How does a binder grip exposed strand edges, whose backbone needs hydrogen-bond partners, while also covering hydrophobic side chains and accommodating nearby charges? That is the problem this site on a DUF5348 domain-containing protein from Paenibacillaceae poses for a nanobody. All structures and binding outcomes here are computed, not measured.

Target: MTKIHEIRFQADTKRWNVYDEEEMLYPLRCGDAILIQVGKHFLPSNLELDTDWFVKFGDSKFWLHRHTKYCVRPLF

Starting nanobody: QVQLQESGGGVVGPGGSLRLACAFSGRYVRIKVIAWFRQTPGEERDFVAAINLRDGKTSYGDFVEGRFTITRDNAKNTVNLQMNFLKPEDTADYYCAAIYKRRGESSIFYWGQGTQVTVSS

Structure prediction before any mutation:
């Protein structure tokens, strides 16, 4: 299984869900490890929640935009 | 805690092969995934391959294009990355990572020291 998935924000649950094309698979939890696409690379990150959702690359934070879909590879 | 030791890096010509090894141990921790990443100077670590230690499922970065194979040797607590048909673009530092989670906490990436792979004509 080498499939790339996508995460999309669901407003009523306030969760980021993992999708395989149009099929919702499961919601992500705070602290989950994901590989998130930046350019042509998939970078190691943790999904975290504070005042809003962000991914953490080491000590750097990148806040997720709720209307953007992000390509990911889940590690669990 | 967690210990990782990479080995197997070196210099090969284009089209050559190398076999990287990641010896791991996780006393008091259940490691869930062993993964390989690679890094060139000035860039972030990029995903190469992963193996889930529970179910044996594997995942590969797109650039691998079937050339690498990640496997686990249960008898030696070692994960291997067989790298075939190497290209100059594969030149990088290769890092093994152990990914695990303690109850109620964020997932942890524990990084090895890296092993250099150089593919030169």
């Amino acid at each position: 299984m080498t499939k790339i998935h996508e995460i999309r924000f669901q407003a009523d649950t306030k969760r980021w869900n993992v999708y395989d094309e149009e099929e919702m698979l499961y919601p992500l939890r705070c602290g989950d490890a994901i590989l998130i696409q930046v350019g042509k690379h998939f970078l190691p990150s943790n999904l975290e929640l504070d005042t809003d959702w962000f991914v953490k690359f080491g000590d750097s934070k990148f806040w997720l935009h709720r209307h953007t879909k992000y390509c990911v590879r889940p590690l669990f | 805690q967690v210990q990782l030791q990479e080995s197997g890096g070196g210099v090969v010509g284009p089209g050559g092969s190398l076999r990287l090894a990641c010896a791991f141990s996780g006393r008091y921790v259940r490691i869930k995934v062993i993964a390989w990443f690679r890094q060139t100077p000035g860039e972030e670590r990029d995903f190469v391959a992963a193996i889930n230690l529970r179910d044996g499922k594997t995942s590969y970065g797109d650039f691998v294009e079937g050339r690498f194979t990640i496997t686990r040797d249960n008898a030696k607590n070692t994960v291997n990355l067989q790298m075939n048909f190497l290209k100059p673009e594969d030149t990088a530092d290769y890092y093994c990572a152990a990914i695990y989670k303690r109850r109620g906490e964020s997932s942890i990436f524990y990084w090895g020291q890296g092993t250099q792979v150089t593919v030169s004509s």

Numbering is sequential along each chain. Mutations are always in the nanobody, and each mutant is compared with the parent, the best design so far, which only an improvement replaces.

Q: Does mutating lysine 101 to arginine make a weaker or stronger partner?

A: Stronger, by prediction, and this becomes the parent. In CDR3, Lys101 merely sits near the target's like-charged Arg29. Arg101 does too, but also forms a salt bridge with target Asp32, hydrogen-bonds to the Cys30 backbone and packs against Gly31. Its longer reach and branched donor group probably allow this.

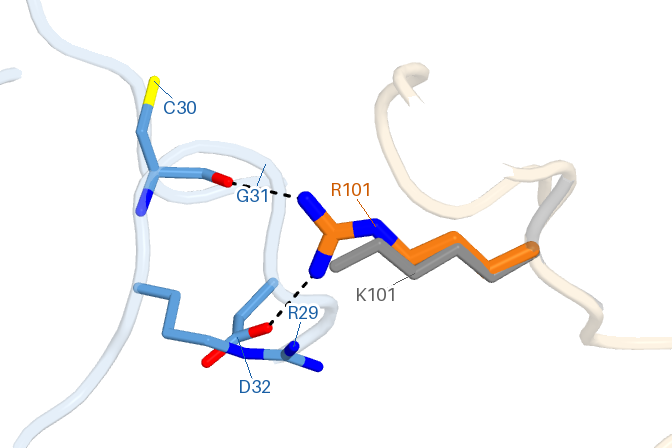
Lysine 101 to arginine beside target Arg29 to Asp32, with the old side chain gray, the new orange and target residues blue. Only one of the repeated predictions is pictured each time, with dashes for its possible hydrogen bonds; the text counts only contacts that most of the models share.

Q: Can I order asparagine 52 to arginine with phenylalanine 109 to arginine without losing binding?

A: No, predicted binding drops sharply. In the parent, CDR2's Asn52 touches target Phe76, and CDR3's Phe109 lies against target Ala33, Pro44, Ser45 and Leu75. The mutant cannot be placed reliably. A charge on that largely nonpolar patch is a plausible cause, though the mutations are not separated.

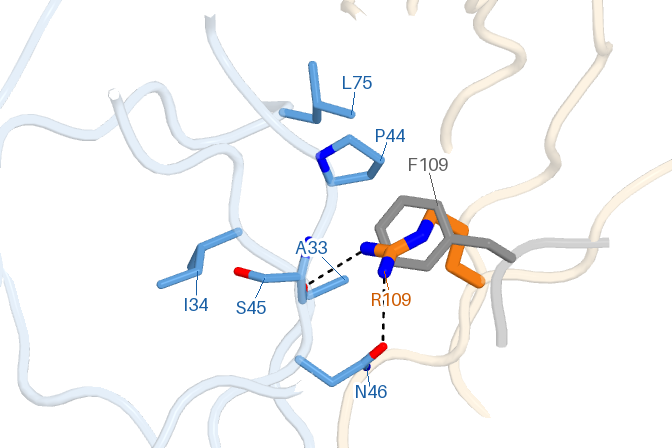
Phenylalanine 109 to arginine, with target Ala33, Pro44, Ser45 and Leu75.

Q: Is tyrosine 100 to phenylalanine with phenylalanine 109 to leucine positive, negative or null for affinity?

A: Strongly negative, most likely. Tyr100 in CDR3 has no lasting contact, and Phe100 only grazes target Phe76. Leu109 keeps target Ala33 but loses Pro44, Ser45 and Leu75, suggesting that it underfills the patch.

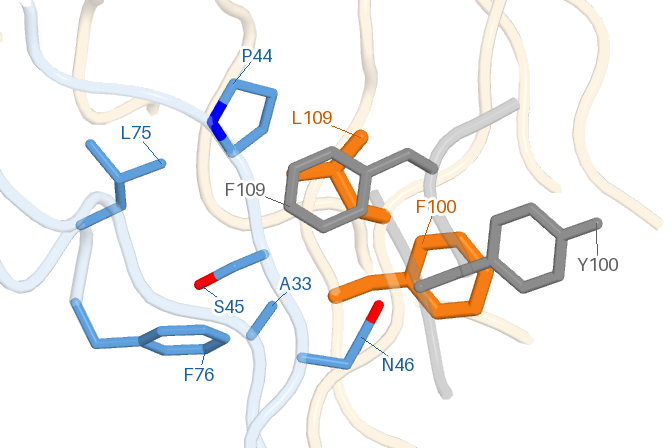
Tyrosine 100 to phenylalanine and phenylalanine 109 to leucine, near target Ala33, Pro44 and Phe76.

Q: How do serine 106 to arginine and serine 107 to glycine together affect the favourability of binding?

A: It is predicted to stay about level. Arg106 turns a hydrogen bond with target Glu48 into a salt bridge. Gly107 gives up serine's side-chain contacts with target Gly31 and Ala33 but keeps its main-chain bonds to Gly31 and Asn46. These CDR3 changes may offset each other.

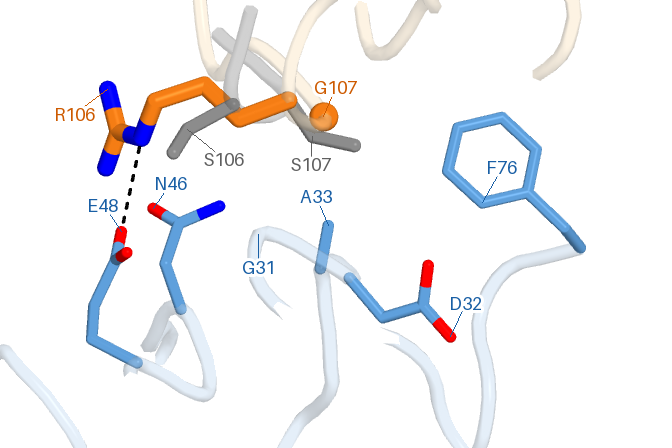
Serine 106 to arginine and serine 107 to glycine, near target Gly31, Asn46 and Glu48.

Q: Is the partner weaker or stronger with serine 59 to tyrosine and phenylalanine 109 to leucine?

A: Much weaker, the model suggests. Ser59 in CDR2 touches target Thr2 in the parent, while Phe109 covers the Pro44 patch. No dependable complex emerges for the mutant, so contacts cannot apportion the loss.

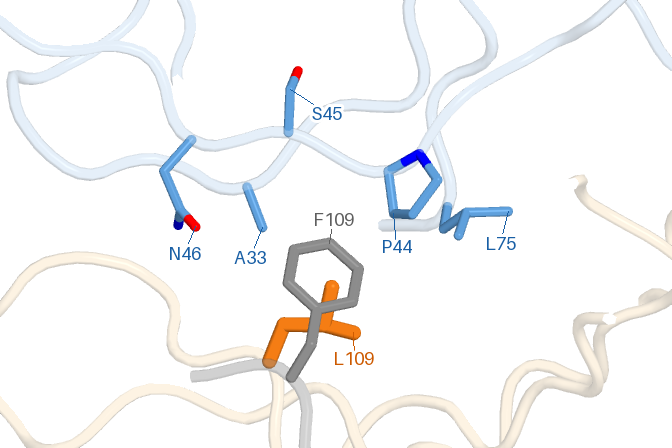
Phenylalanine 109 to leucine, with target Ala33, Pro44, Ser45 and Leu75.

Q: Can I safely order serine 107 to arginine?

A: No, binding likely falls steeply. Ser107 hydrogen-bonds to target Gly31 and Asn46, whereas Arg107 instead pairs with the Ala33 backbone. Arg101 also loses its hold on target Cys30, Gly31 and Asp32. A bulky cation here seems to displace the loop.

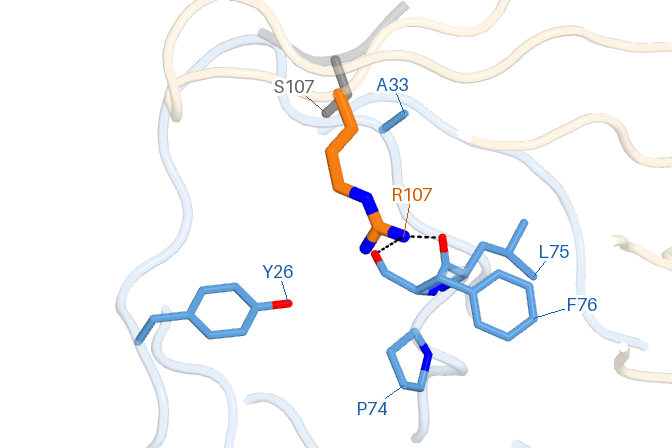
Serine 107 to arginine near target Ala33, with the old binder laid onto the new pose.

Q: How does phenylalanine 109 to leucine alone rate for affinity?

A: Strongly negative, by prediction. Leu109 only brushes target Ala33, abandoning the rest of the ring's patch, and Arg101 slips off target Cys30 and Gly31. Hydrophobicity alone seems insufficient without a broad, flat ring. This mutation could account for the earlier losses that include it.

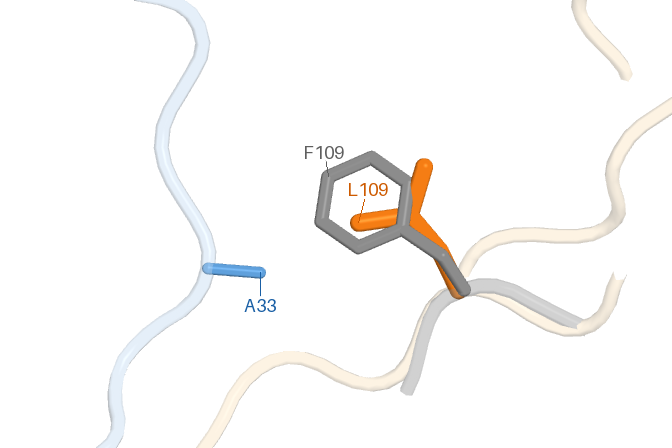
Phenylalanine 109 to leucine beside target Ala33, with the old binder laid onto the new pose.

Q: How does binding respond to arginine 101 to tyrosine with phenylalanine 109 to leucine?

A: Its computed favourability plunges, and no reliable pose remains. Tyrosine cannot reproduce the salt bridge to target Asp32, but Leu109 is damaging enough to mask its effect.

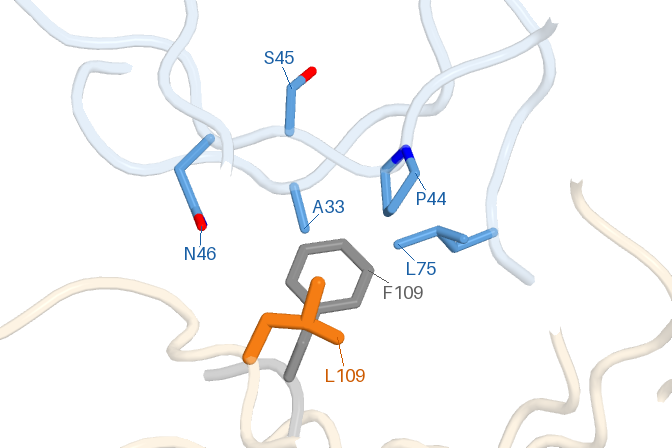
Phenylalanine 109 to leucine, amid target Ala33, Pro44, Ser45 and Leu75.

Q: Does valine 33 to glutamate with phenylalanine 109 to leucine give a weaker or stronger partner?

A: Far weaker, the prediction says, with no settled placement. Val33 in CDR1 rests on target Phe76, where a carboxylate might fit poorly, but Leu109 again prevents a separate verdict.

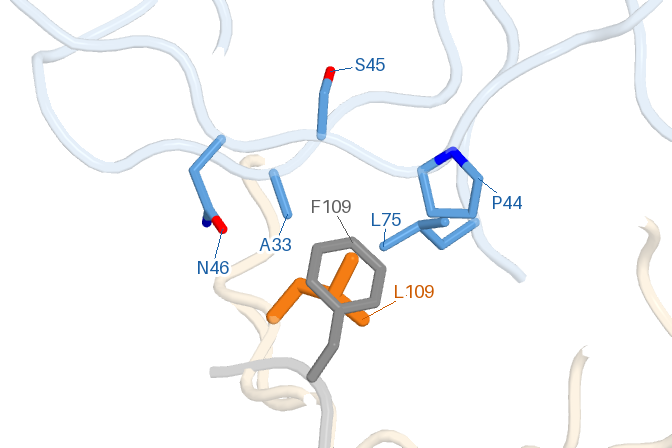
Phenylalanine 109 to leucine, alongside target Ala33, Pro44, Ser45 and Leu75.

Q: Can I order lysine 32 to arginine with phenylalanine 109 to tyrosine without sacrificing binding?

A: Yes, binding is expected to improve, and this is the new parent. In CDR1, Arg32 packs against target Phe76, replacing lysine's hydrogen bond to its backbone. Tyr109 preserves the ring's packing and adds hydrogen bonds to the backbone of target Ile34 and Ser45. Its hydroxyl is an attractive explanation, although neither mutation is tested alone.

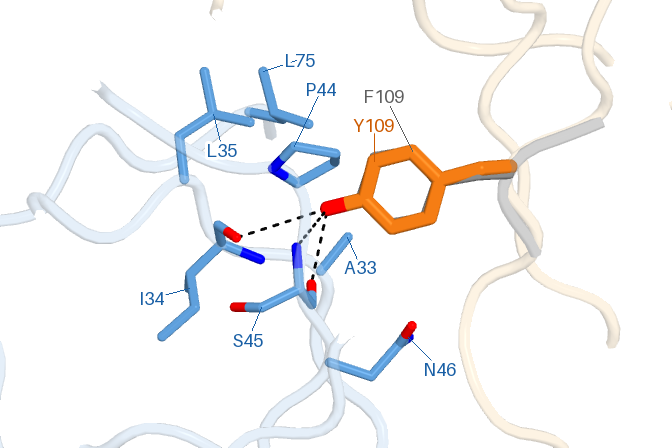
Phenylalanine 109 to tyrosine, with target Ala33, Ile34, Pro44 and Ser45.

Q: How would you rate arginine 32 to methionine with arginine 101 to serine?

A: Very negative for predicted affinity. Met32 still packs on target Phe76, but Ser101 only skims that residue and loses target Cys30, Gly31 and Asp32. The missing salt bridge is the likelier culprit.

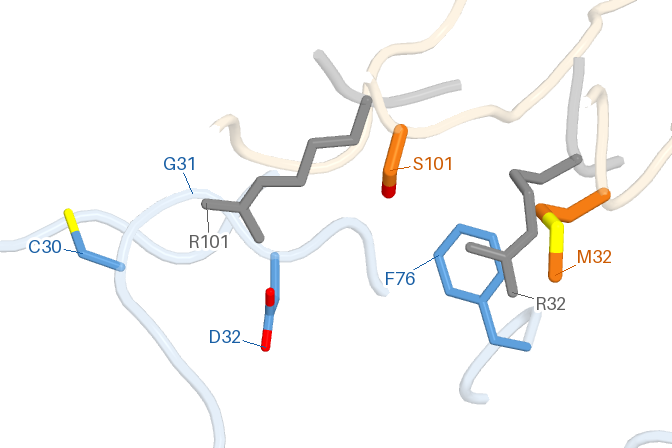
Arginine 32 to methionine and arginine 101 to serine, near target Cys30, Gly31, Asp32 and Phe76.

Q: What does asparagine 52 to arginine do to the favourability of binding?

A: Little, according to the model. Asn52 now scarcely reaches target Leu75 and Phe76. Arg52 packs on Phe76, as do the binder's Lys57 and Ser59, but its Arg32 and Ile99 stop doing so. The contacts appear to be traded without net gain.

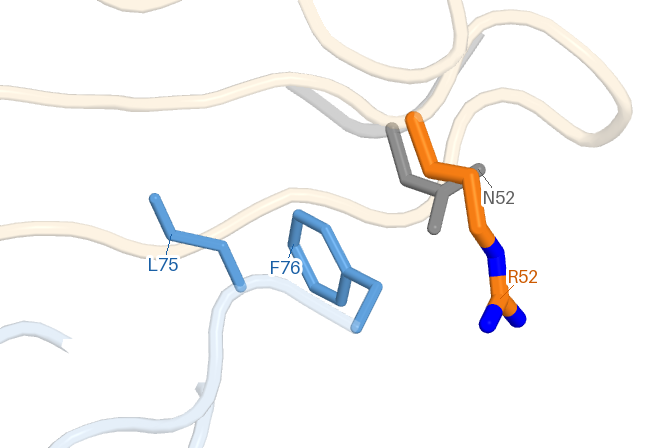
Asparagine 52 to arginine, beside target Leu75 and Phe76.

Q: Do lysine 57 to serine and serine 107 to glutamate make a weaker or stronger partner?

A: Stronger, by prediction, so both enter the parent. Lys57 in CDR2 has no stable contact, while Ser57 meets target Phe76, joined by the binder's Ala50 and Asn52. Glu107 retains bonds to target Gly31, Ala33 and Asn46, despite sitting near like-charged Asp32. Closer CDR2 packing may explain the gain, but neither mutation is isolated.

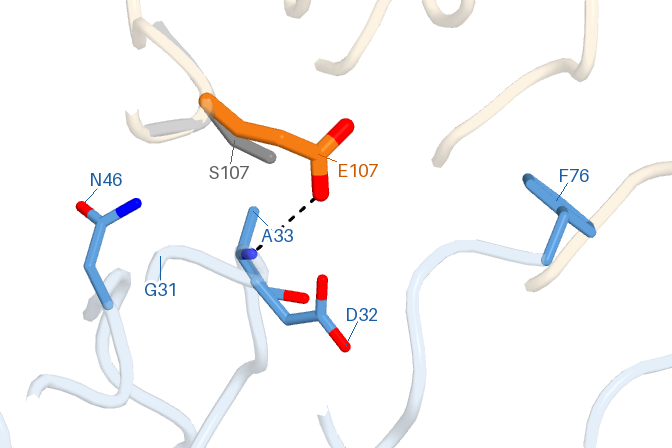
Serine 107 to glutamate, with target Gly31, Asp32, Ala33 and Asn46.

Q: Is arginine 101 to methionine safe to order?

A: No, predicted binding collapses, leaving no credible pose. Methionine is long but cannot replace the salt bridge to target Asp32 or the hydrogen bond to Gly31, suggesting that arginine's head group is what matters.

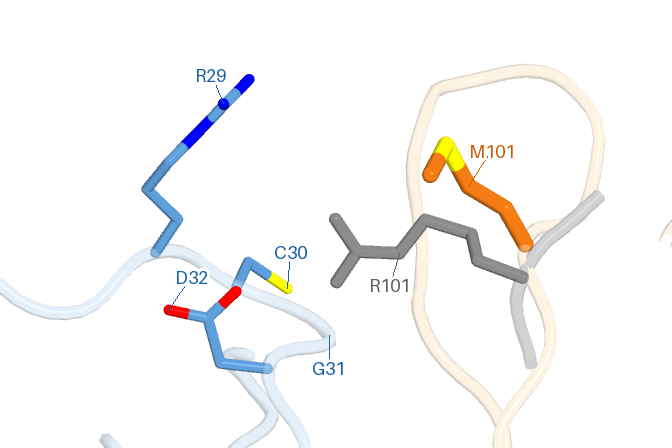
Arginine 101 to methionine, with target Arg29 to Asp32.

Q: Is asparagine 52 to arginine with serine 106 to alanine positive, negative or null?

A: Negative for affinity, most likely. Position 52 still contacts target Phe76, while Ala106 keeps Gly31 but cannot hydrogen-bond to Glu48. Since Arg52 is neutral in the previous parent, that lost bond is the more probable cause.

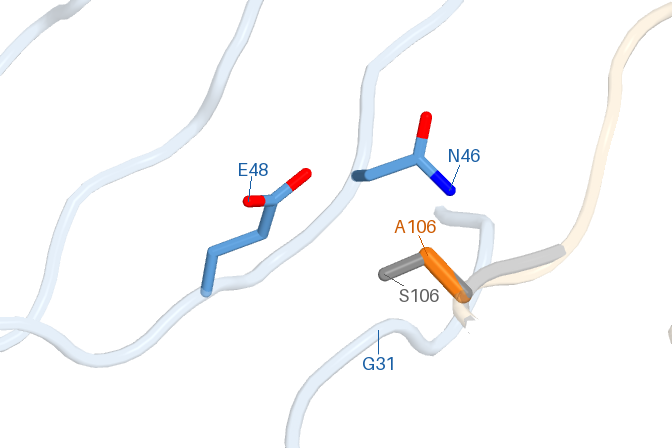
Serine 106 to alanine, with target Gly31, Asn46 and Glu48.

Q: How is the favourability of binding affected by serine 59 to arginine with arginine 101 to tyrosine?

A: It falls greatly in the prediction, and the pose becomes uncertain. Ser59 lies against target Phe76, where arginine might crowd, but losing Arg101's salt bridge to target Asp32 could suffice.

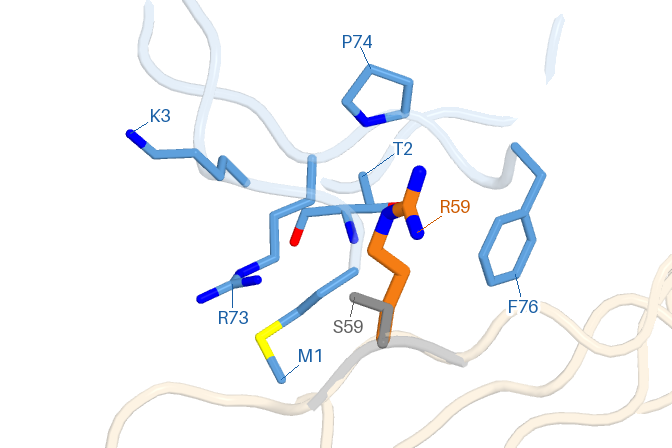
Serine 59 to arginine near target Thr2, Arg73 and Phe76, with the mutant laid onto the parent's pose.

The best design carries Arg32, Ser57, Arg101, Glu107 and Tyr109, and is predicted to bind far better than the start.

Final nanobody: QVQLQESGGGVVGPGGSLRLACAFSGRYVRIRVIAWFRQTPGEERDFVAAINLRDGSTSYGDFVEGRFTITRDNAKNTVNLQMNFLKPEDTADYYCAAIYRRRGESEIYYWGQGTQVTVSS

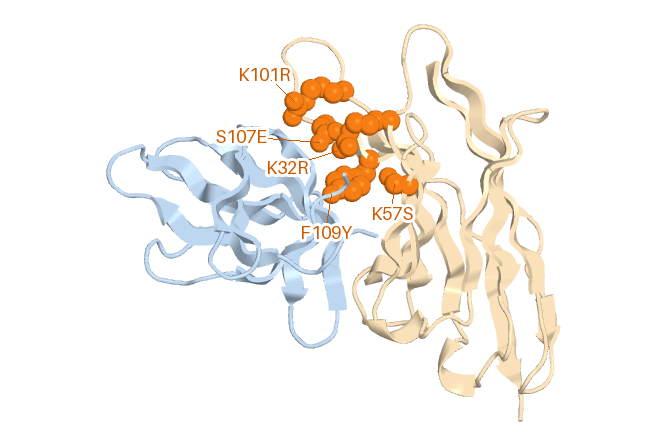
The final complex, with the target pale blue, the binder pale orange and side chains that differ from the start as orange spheres.

The predictions favour arginine at binder position 101, facing target Asp32, and an aromatic ring at 109 over Ala33 and Pro44, possibly best as tyrosine, which also bonds to the backbone. They suggest a hydrogen-bond donor at 106 for target Glu48, and serine or glutamate at 107 with its main chain paired to Gly31. In the best model, Val33 and small CDR2 side chains surround target Phe76. The framework, never varied, adds Phe37, Phe47 and Trp111 against target Leu35, Phe42 and Pro44, and Asp62 paired with target Arg73. The predictions argue against leucine at 109, arginine at 107 and uncharged replacements at 101.